Shaping a nanobody against bacterial acyl carrier protein

The landmark of this site is the serine of the Asp-Ser-Leu motif, where bacterial acyl carrier protein normally carries its phosphopantetheine arm. It sits at the start of a helix, beside a small hydrophobic patch ringed by acidic side chains.

The target sequence is: MEEKVIKLVSDATKIDIAKINAGTSFVDDLNLDSLDIVELMMKMEDEFGVEIPEEDAEGLKSVADVVTYLEKKQ

The starting binder, a 120-residue nanobody, is: EVQLVESGGGLVQPGGSLTLSCAASGSIFGFDTMAWYRQAPGKKRELVAGINIGGTTLYMDSVKGRFTISRDNAKNSVYLQMNSLRAEDTAVYYCAAINIEGDRRTPFYWGQGTLVTVSS

Computed backbone of the complex, before any changes:
């Protein structure tokens, strides 16, 4: 799960996968803006076949937050 | 306080066009992203298109080439030009404003929705 999330974040943001780990913050570490985060959540939904309501997406600040969320959905 | 008011929905034939407008009141100049979402009956709300303050756009795959999002920061407005409409585009369309503030996450702000029906 974690490895897939990290790869997807790397692909979506074009940031080197070696710079991304479970503790990586989308805003603080990767400097993503709100559109980048919306795109990332959309790609997560598509890749993992889940629904991420925008209310839930507000709490997903890091790779670890996303992994935890997706594990609950599966 | 931010208020979003959508307009421009209606009944249209397949292959037709509509322009949706969203007017915002309050202090939205600090918002990073304005977006359009849609929700068909019995389905989840899904992103249609987004545009950040710098003019960068995002579209879901099914609308690419048919829909165009734009914003006018001077008028606090965002627009969705919908061309080549299909029956599957039938939904209530919601304007949204998304921001990242000092605590990193702020709520999405939503309008009331405007109905688009694509039917022959």
């Amino acid at each position: 799960m974690e490895e897939k999330v990290i790869k997807l974040v790397s692909d979506a943001t074009k940031i080197d996968i070696a710079k991304i780990n479970a503790g990586t913050s989308f805003v603080d570490d990767l400097n993503l803006d709100s559109l980048d985060i919306v795109e990332l959540m959309m790609k997560m939904e598509d890749e993992f076949g889940v629904e991420i309501p925008e209310e839930d997406a507000e709490g997903l600040k890091s790779v670890a937050d996303v992994v935890t969320y997706l594990e609950k959905k599966q | 306080e931010v208020q979003l008011v959508e307009s421009g929905g209606g009944l249209v034939q397949p292959g037709g066009s509509l322009t949706l407008s969203c007017a915002a009141s309050g202090s939205i100049f600090g918002f990073d992203t304005m977006a359009w979402y849609r929700q068909a009956p019995g389905k989840k709300r899904e992103l249609v298109a987004g545009i950040n303050i710098g003019g960068t756009t995002l579209y879901m795959d099914s609308v690419k080439g048919r829909f165009t999002i734009s914003r006018d920061n001077a008028k606090n407005s965002v627009y969705l030009q919908m061309n080549s409409l299909r029956a599957e585009d039938t939904a209530v369309y919601y304007c949204a404003a998304i921001n990242i503030e000092g605590d990193r996450r702020t709520p999405f702000y939503w309008g009331q929705g405007t109905l688009v029906t694509v039917s022959s």

All structures here are computed, and every verdict on binding is a prediction drawn from them rather than a measurement. Numbering runs sequentially along each chain, following no antibody scheme.

In the starting model, all three binder CDR loops gather around target Asp33, Ser34 and Leu35, while the framework reaches target Met42, Glu45 and Glu54. Each step mutates the best binder so far, called the reference, and is compared with it.

1. R104K and F108H change two CDR3 residues. Arg104 lies against target Val27 and forms a salt bridge with Asp28, while Phe108 rests on target Glu54 and Glu58. The pair likely makes the binder neither tighter nor looser, and the reference stays. Lys104 pairs with target Glu58, and His108 has no lasting contact. New packing by binder Arg105 and Thr106 may offset the loss.

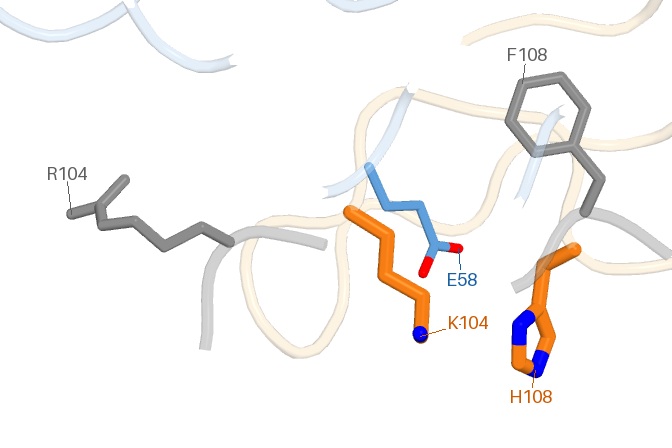
R104K and F108H near target Glu58, with the old binder laid onto the new pose, old side chains in gray, new ones in orange and the target residue in blue. Each close-up shows one of several predicted models, with close polar atoms joined by dashes; the text counts only contacts that most of the models share.

2. T106Q replaces a CDR3 threonine that only grazes target Glu58. In this variant, predicted recognition of the target is poorer, and the mutation is dropped. The model finds no reliable placement for the binder, so contacts cannot explain the result.

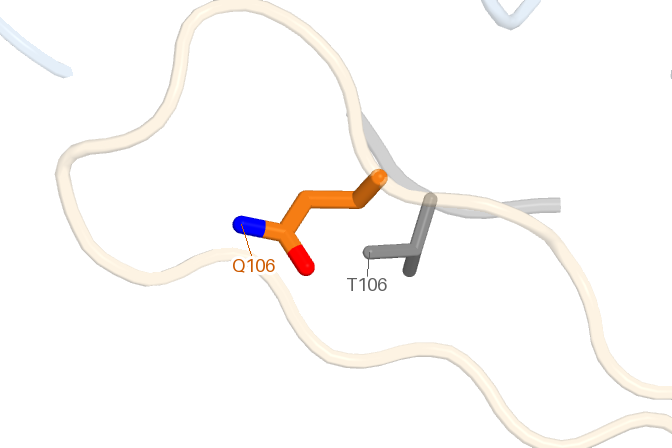
T106Q, with no target residue near enough to be drawn.

3. T33W and L58Y introduce two aromatic side chains. Thr33 in CDR1 hydrogen bonds to target Ser34 and the Leu35 backbone, and framework Leu58 leans on target Leu35 and Glu39. The modelled bond with the target is weaker than in the reference, so neither is kept. The pose is too uncertain to read. Tryptophan may crowd the serine, but the tyrosine could equally be responsible.

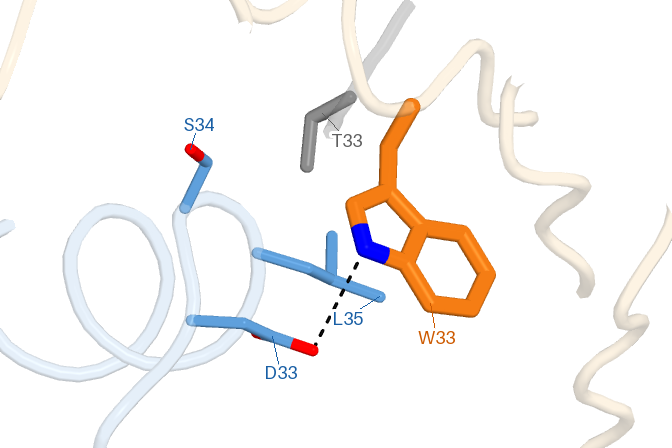
T33W beside target Asp33, Ser34 and Leu35.

4. F31I changes a CDR1 residue with no lasting target contact. It is predicted to make the binder tighter, and this becomes the reference. Ile31 also stays off the target, but its neighbour Asp32 now hydrogen bonds to target Ser34, despite approaching the like charge of target Asp33. Binder Leu47 and Arg105 lose their respective contacts with target Val38 and Lys61. The benefit seems indirect, perhaps a resettling of CDR1.

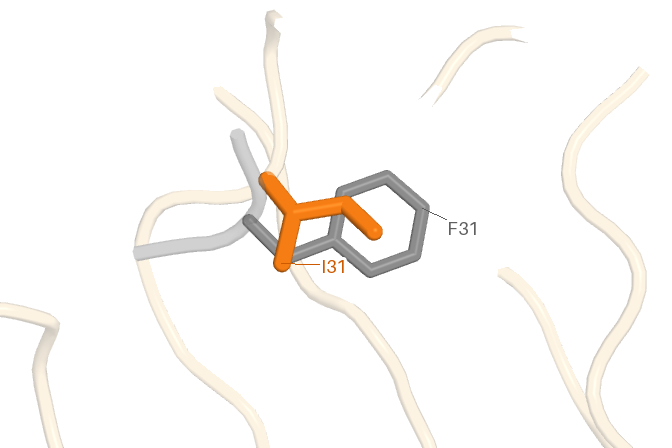
F31I, with no target residue within drawing range.

5. I51H alters a CDR2 residue that brushes target Leu35. F108Y adds a hydroxyl to Phe108, which here contacts target Val38 and Glu54 and hydrogen bonds through its backbone to Glu58. Predicted recognition is far poorer, and both are discarded. His51 remains peripheral, and Tyr108 loses steady contact. Since His108 also disengaged in step 1 without a net penalty, that loss may not be the whole explanation, and histidine at 51 could be disturbing the nanobody's own packing.

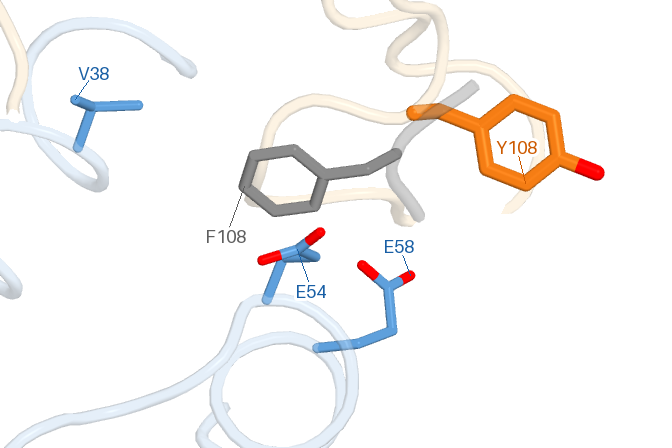
F108Y with target Val38, Glu54 and Glu58.

6. R104G removes the arginine that touches target Val27 and Lys61 and pairs with Asp28. T106I replaces a threonine held to target Glu58 by a hydrogen bond between backbones. The computed bond with the target is stronger than in the reference, and both mutations carry forward. Gly104 makes little contact, while Ile106 keeps the backbone bond and settles against target Ser34, Ile37 and Glu58. Binder Arg105 regains target Lys61. Added nonpolar packing plausibly outweighs the lost salt bridge, although glycine may also help the loop turn.

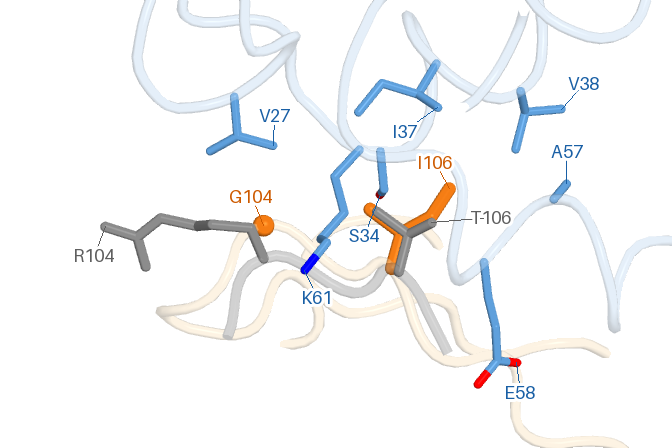
T106I and R104G among target Val27, Ser34, Ile37, Glu58 and Lys61.

7. D32F replaces the CDR1 aspartate that hydrogen bonds to target Ser34, and G104W the glycine that skims target Val27 and Lys61. Together they are expected to make a much looser binder, so the reference stands. Trp104 lies against target Val27, Leu60 and Lys61, but Phe32 finds no steady partner, and binder Ile106 loses target Ser34. A framework salt bridge, from Arg45 to target Glu55, also goes. The extra surface apparently cannot repay these losses.

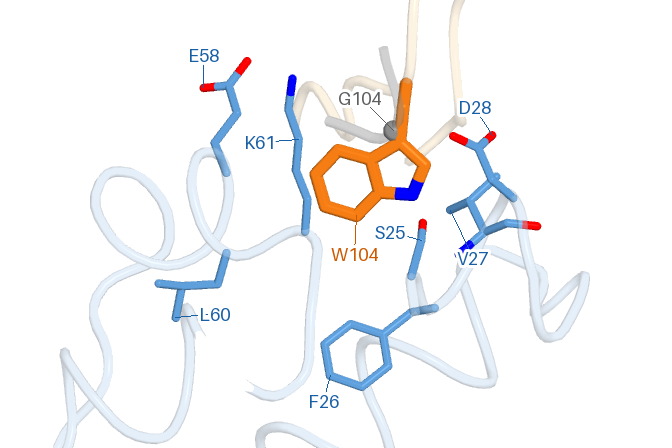
G104W near target Val27, Asp28, Leu60 and Lys61.

8. D103Y changes a CDR3 aspartate in glancing contact with target Lys61. Recognition is predicted to be poorer, and the aspartate stays. Tyr103 makes the same marginal contact, so the interface offers no clear cause. A lost attraction to the lysine or an altered loop shape is possible.

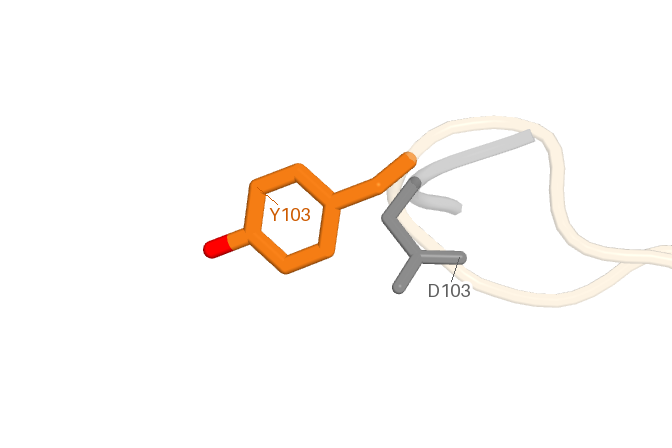
D103Y, with no target residue close enough to show.

9. G104Y and I106Y put two tyrosines into CDR3. Gly104 scarcely reaches the target, whereas Ile106 sits against target Ser34, Ile37 and Glu58. The modelled bond is far weaker than in the reference, and neither is retained. Tyr104 covers target Val27, Asp28 and Lys61. Tyr106 hydrogen bonds to the backbones of target Ala57 and Leu60, but gives up Ser34 and the backbone pairing with Glu58. The rings may be too bulky for the loop to seat as before.

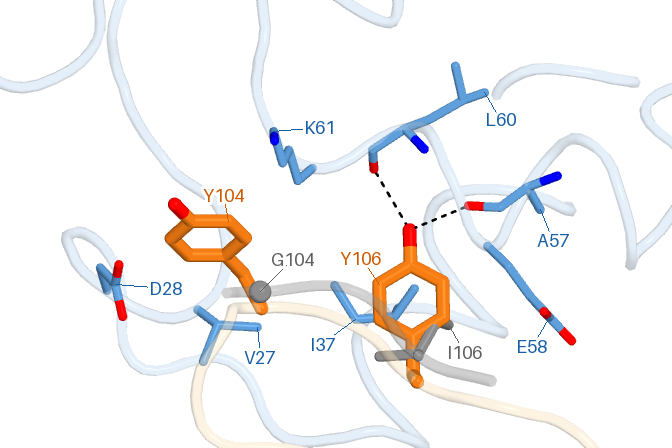
I106Y and G104Y with target Val27, Asp28, Ile37, Ala57, Glu58, Leu60 and Lys61.

10. D32E lengthens the acid bonded to target Ser34, and I106L moves the branch point of the side chain touching target Ser34, Ile37 and Glu58. The pair is predicted to loosen binding and is set aside. Both new residues keep those contacts, Glu32 lies against target Asp33, and binder Arg105 loses target Lys61. So little changes that fine shape may matter, though we cannot say at which position.

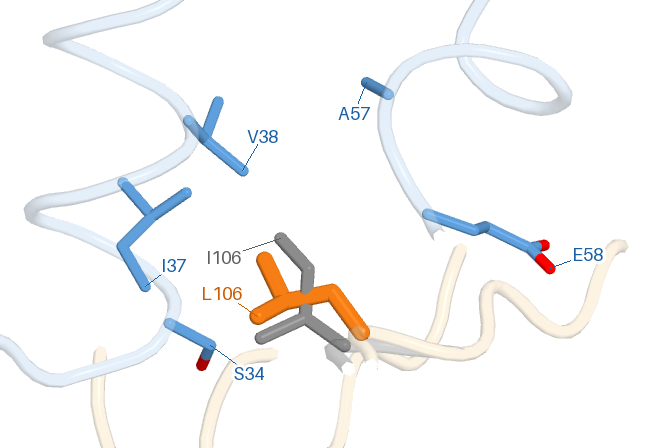
I106L against target Ser34, Ile37, Val38, Ala57 and Glu58.

11. T33M replaces the threonine that hydrogen bonds to target Ser34 and the Leu35 backbone. Predicted recognition is intact but no better, so the reference is unchanged. Met33 trades those bonds for packing across target Ser34, Leu35 and Val38, and binder Ile98 loses its backbone bond to that serine. A flexible nonpolar chain seems to recover about as much as it costs.

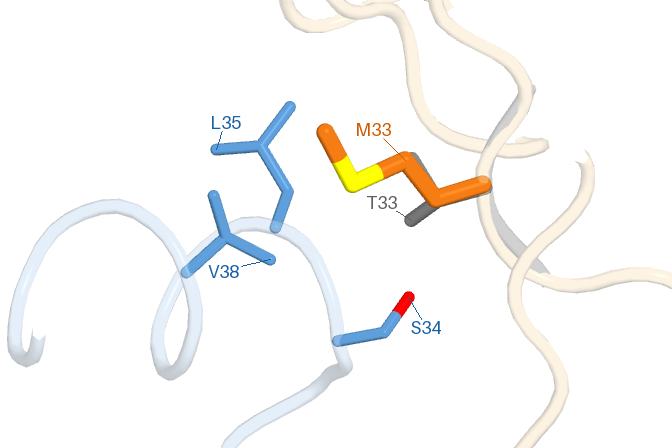
T33M beside target Ser34, Leu35 and Val38.

12. G30I changes a CDR1 glycine without steady target contact, and P107V a CDR3 proline that grazes target Glu58. The computed bond with the target is stronger than in the reference, and both are adopted. Neither new side chain adds contact, and binder Ile106 even loses its backbone bond to target Glu58. The contacts do not explain the gain, but replacing glycine and proline could shift the shapes the loops prefer.

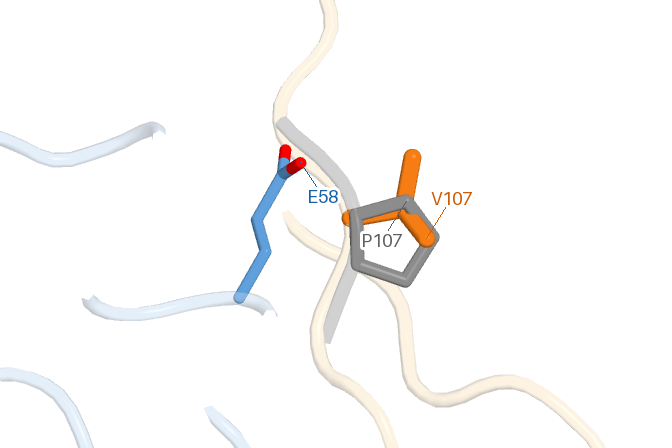
P107V near target Glu58.

13. N52M replaces the CDR2 asparagine that hydrogen bonds to target Asp33 and touches Leu35. V107N changes the valine at the edge of target Glu58. The binder is expected to be looser, and both are dropped. Met52 touches the same residues but cannot donate the hydrogen bond, while Asn107 remains marginal. The missing bond is a plausible cause, though an effect of Asn107 on the loop cannot be excluded.

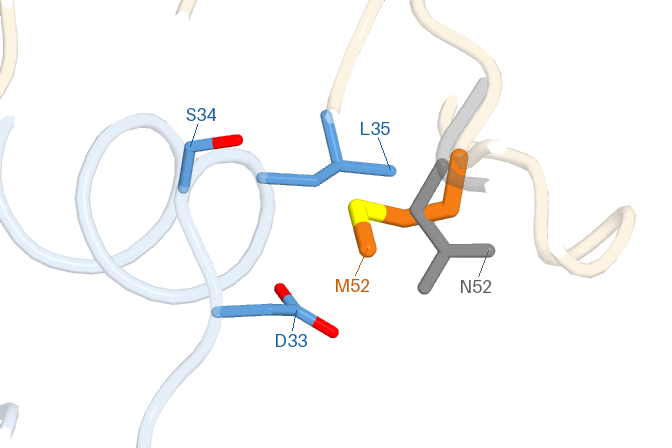
N52M with target Asp33, Ser34 and Leu35.

14. I98W enlarges a CDR3 residue that rests on target Ser34 and bonds to it through the backbone. Predicted recognition is far poorer, so isoleucine stays. Trp98 keeps both interactions and reaches target Leu35 and Val38, and the framework gains polar contacts. However, binder Thr33, Leu47 and Ile100 lose packing against target Leu35, Met42 and Asp33, respectively. The indole probably wedges these residues away from the surface.

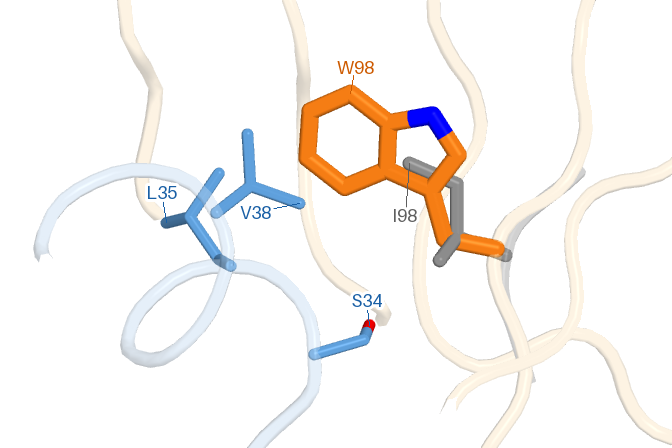
I98W beside target Ser34, Leu35 and Val38.

15. F29S alters a CDR1 residue with no lasting target contact, and I106Q the isoleucine now nestled among target Ser34, Ile37, Ala57 and Glu58. The modelled bond is weaker than in the reference, and neither is kept. Ser29 stays off the target. Gln106 restores the backbone bond to target Glu58 but loses Ser34 and Ala57, and binder Arg105 leaves target Lys61. As step 2 also suggests, an amide may suit this partly nonpolar spot poorly, although F29S could contribute.

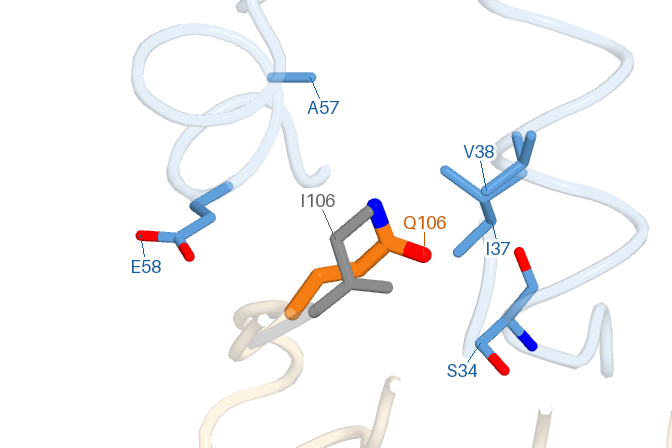
I106Q among target Ser34, Ile37, Val38, Ala57 and Glu58.

16. N52R replaces the asparagine bonded to target Asp33, and I100W a CDR3 isoleucine lying across target Val27, Asp33 and Ser34. The pair is predicted to make a looser binder, and the reference holds. Arg52 forms salt bridges with target Asp33 and Asp36, and Trp100 additionally reaches target Ile37. Yet binder Ile98 loses its backbone bond to target Ser34, and binder Ile106 its contact with target Glu58, suggesting that the added bulk displaces CDR3.

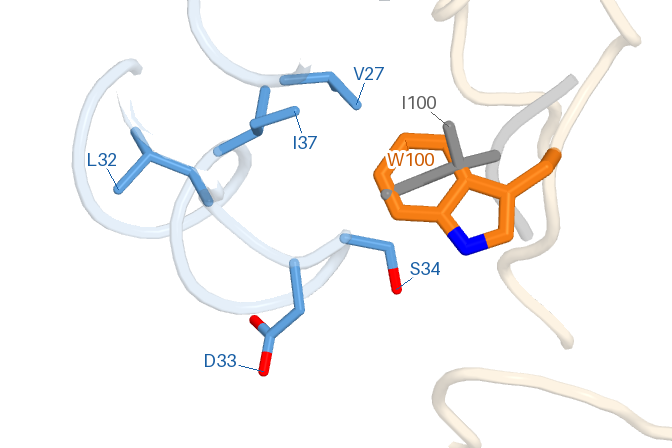
I100W with target Val27, Leu32, Asp33, Ser34 and Ile37.

The best design is the one from step 12, carrying G30I, F31I, R104G, T106I and P107V. Its predicted binding is far better than that of the start, and its modelled interface is moderately confident.

Its sequence is: EVQLVESGGGLVQPGGSLTLSCAASGSIFIIDTMAWYRQAPGKKRELVAGINIGGTTLYMDSVKGRFTISRDNAKNSVYLQMNSLRAEDTAVYYCAAINIEGDGRIVFYWGQGTLVTVSS

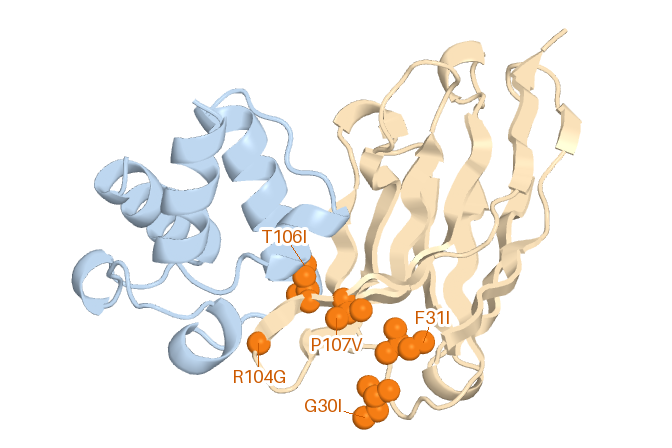
The whole final complex, with the target in pale blue, the binder in pale orange and the side chains that differ from the start as orange spheres.

The predictions favor a binder that closes around target Asp33, Ser34 and Leu35 with compact side chains. Binder Asp32, Thr33 and Asn52 supply hydrogen bonds, although methionine is tolerated at 33. Isoleucines at binder positions 98, 100 and 106 surround the serine and extend to target Val27, Ile37 and Ala57. Further along, binder Phe108 covers target Val38, Glu54 and Glu58, and binder Arg105 meets target Lys61. The framework adds packing through Tyr37, Leu47, Leu58 and Trp110, and its Lys44 and Arg45 pair with target Glu45 and Glu54, though these positions are largely untested.

The models also favor loop residues that hardly meet the target: isoleucine at binder positions 30 and 31, glycine at 104 and valine at 107, with only Ile31 tested alone. They disfavor tryptophan at 98, tyrosine at 103 and glutamine at 106. Less certainly, because those mutations come in pairs, they disfavor larger residues at 32, 52 and 100 and aromatic rings at 104 and 106. On this target, extra contact from a bulky side chain is not predicted to pay when it disturbs the close fit around Ser34.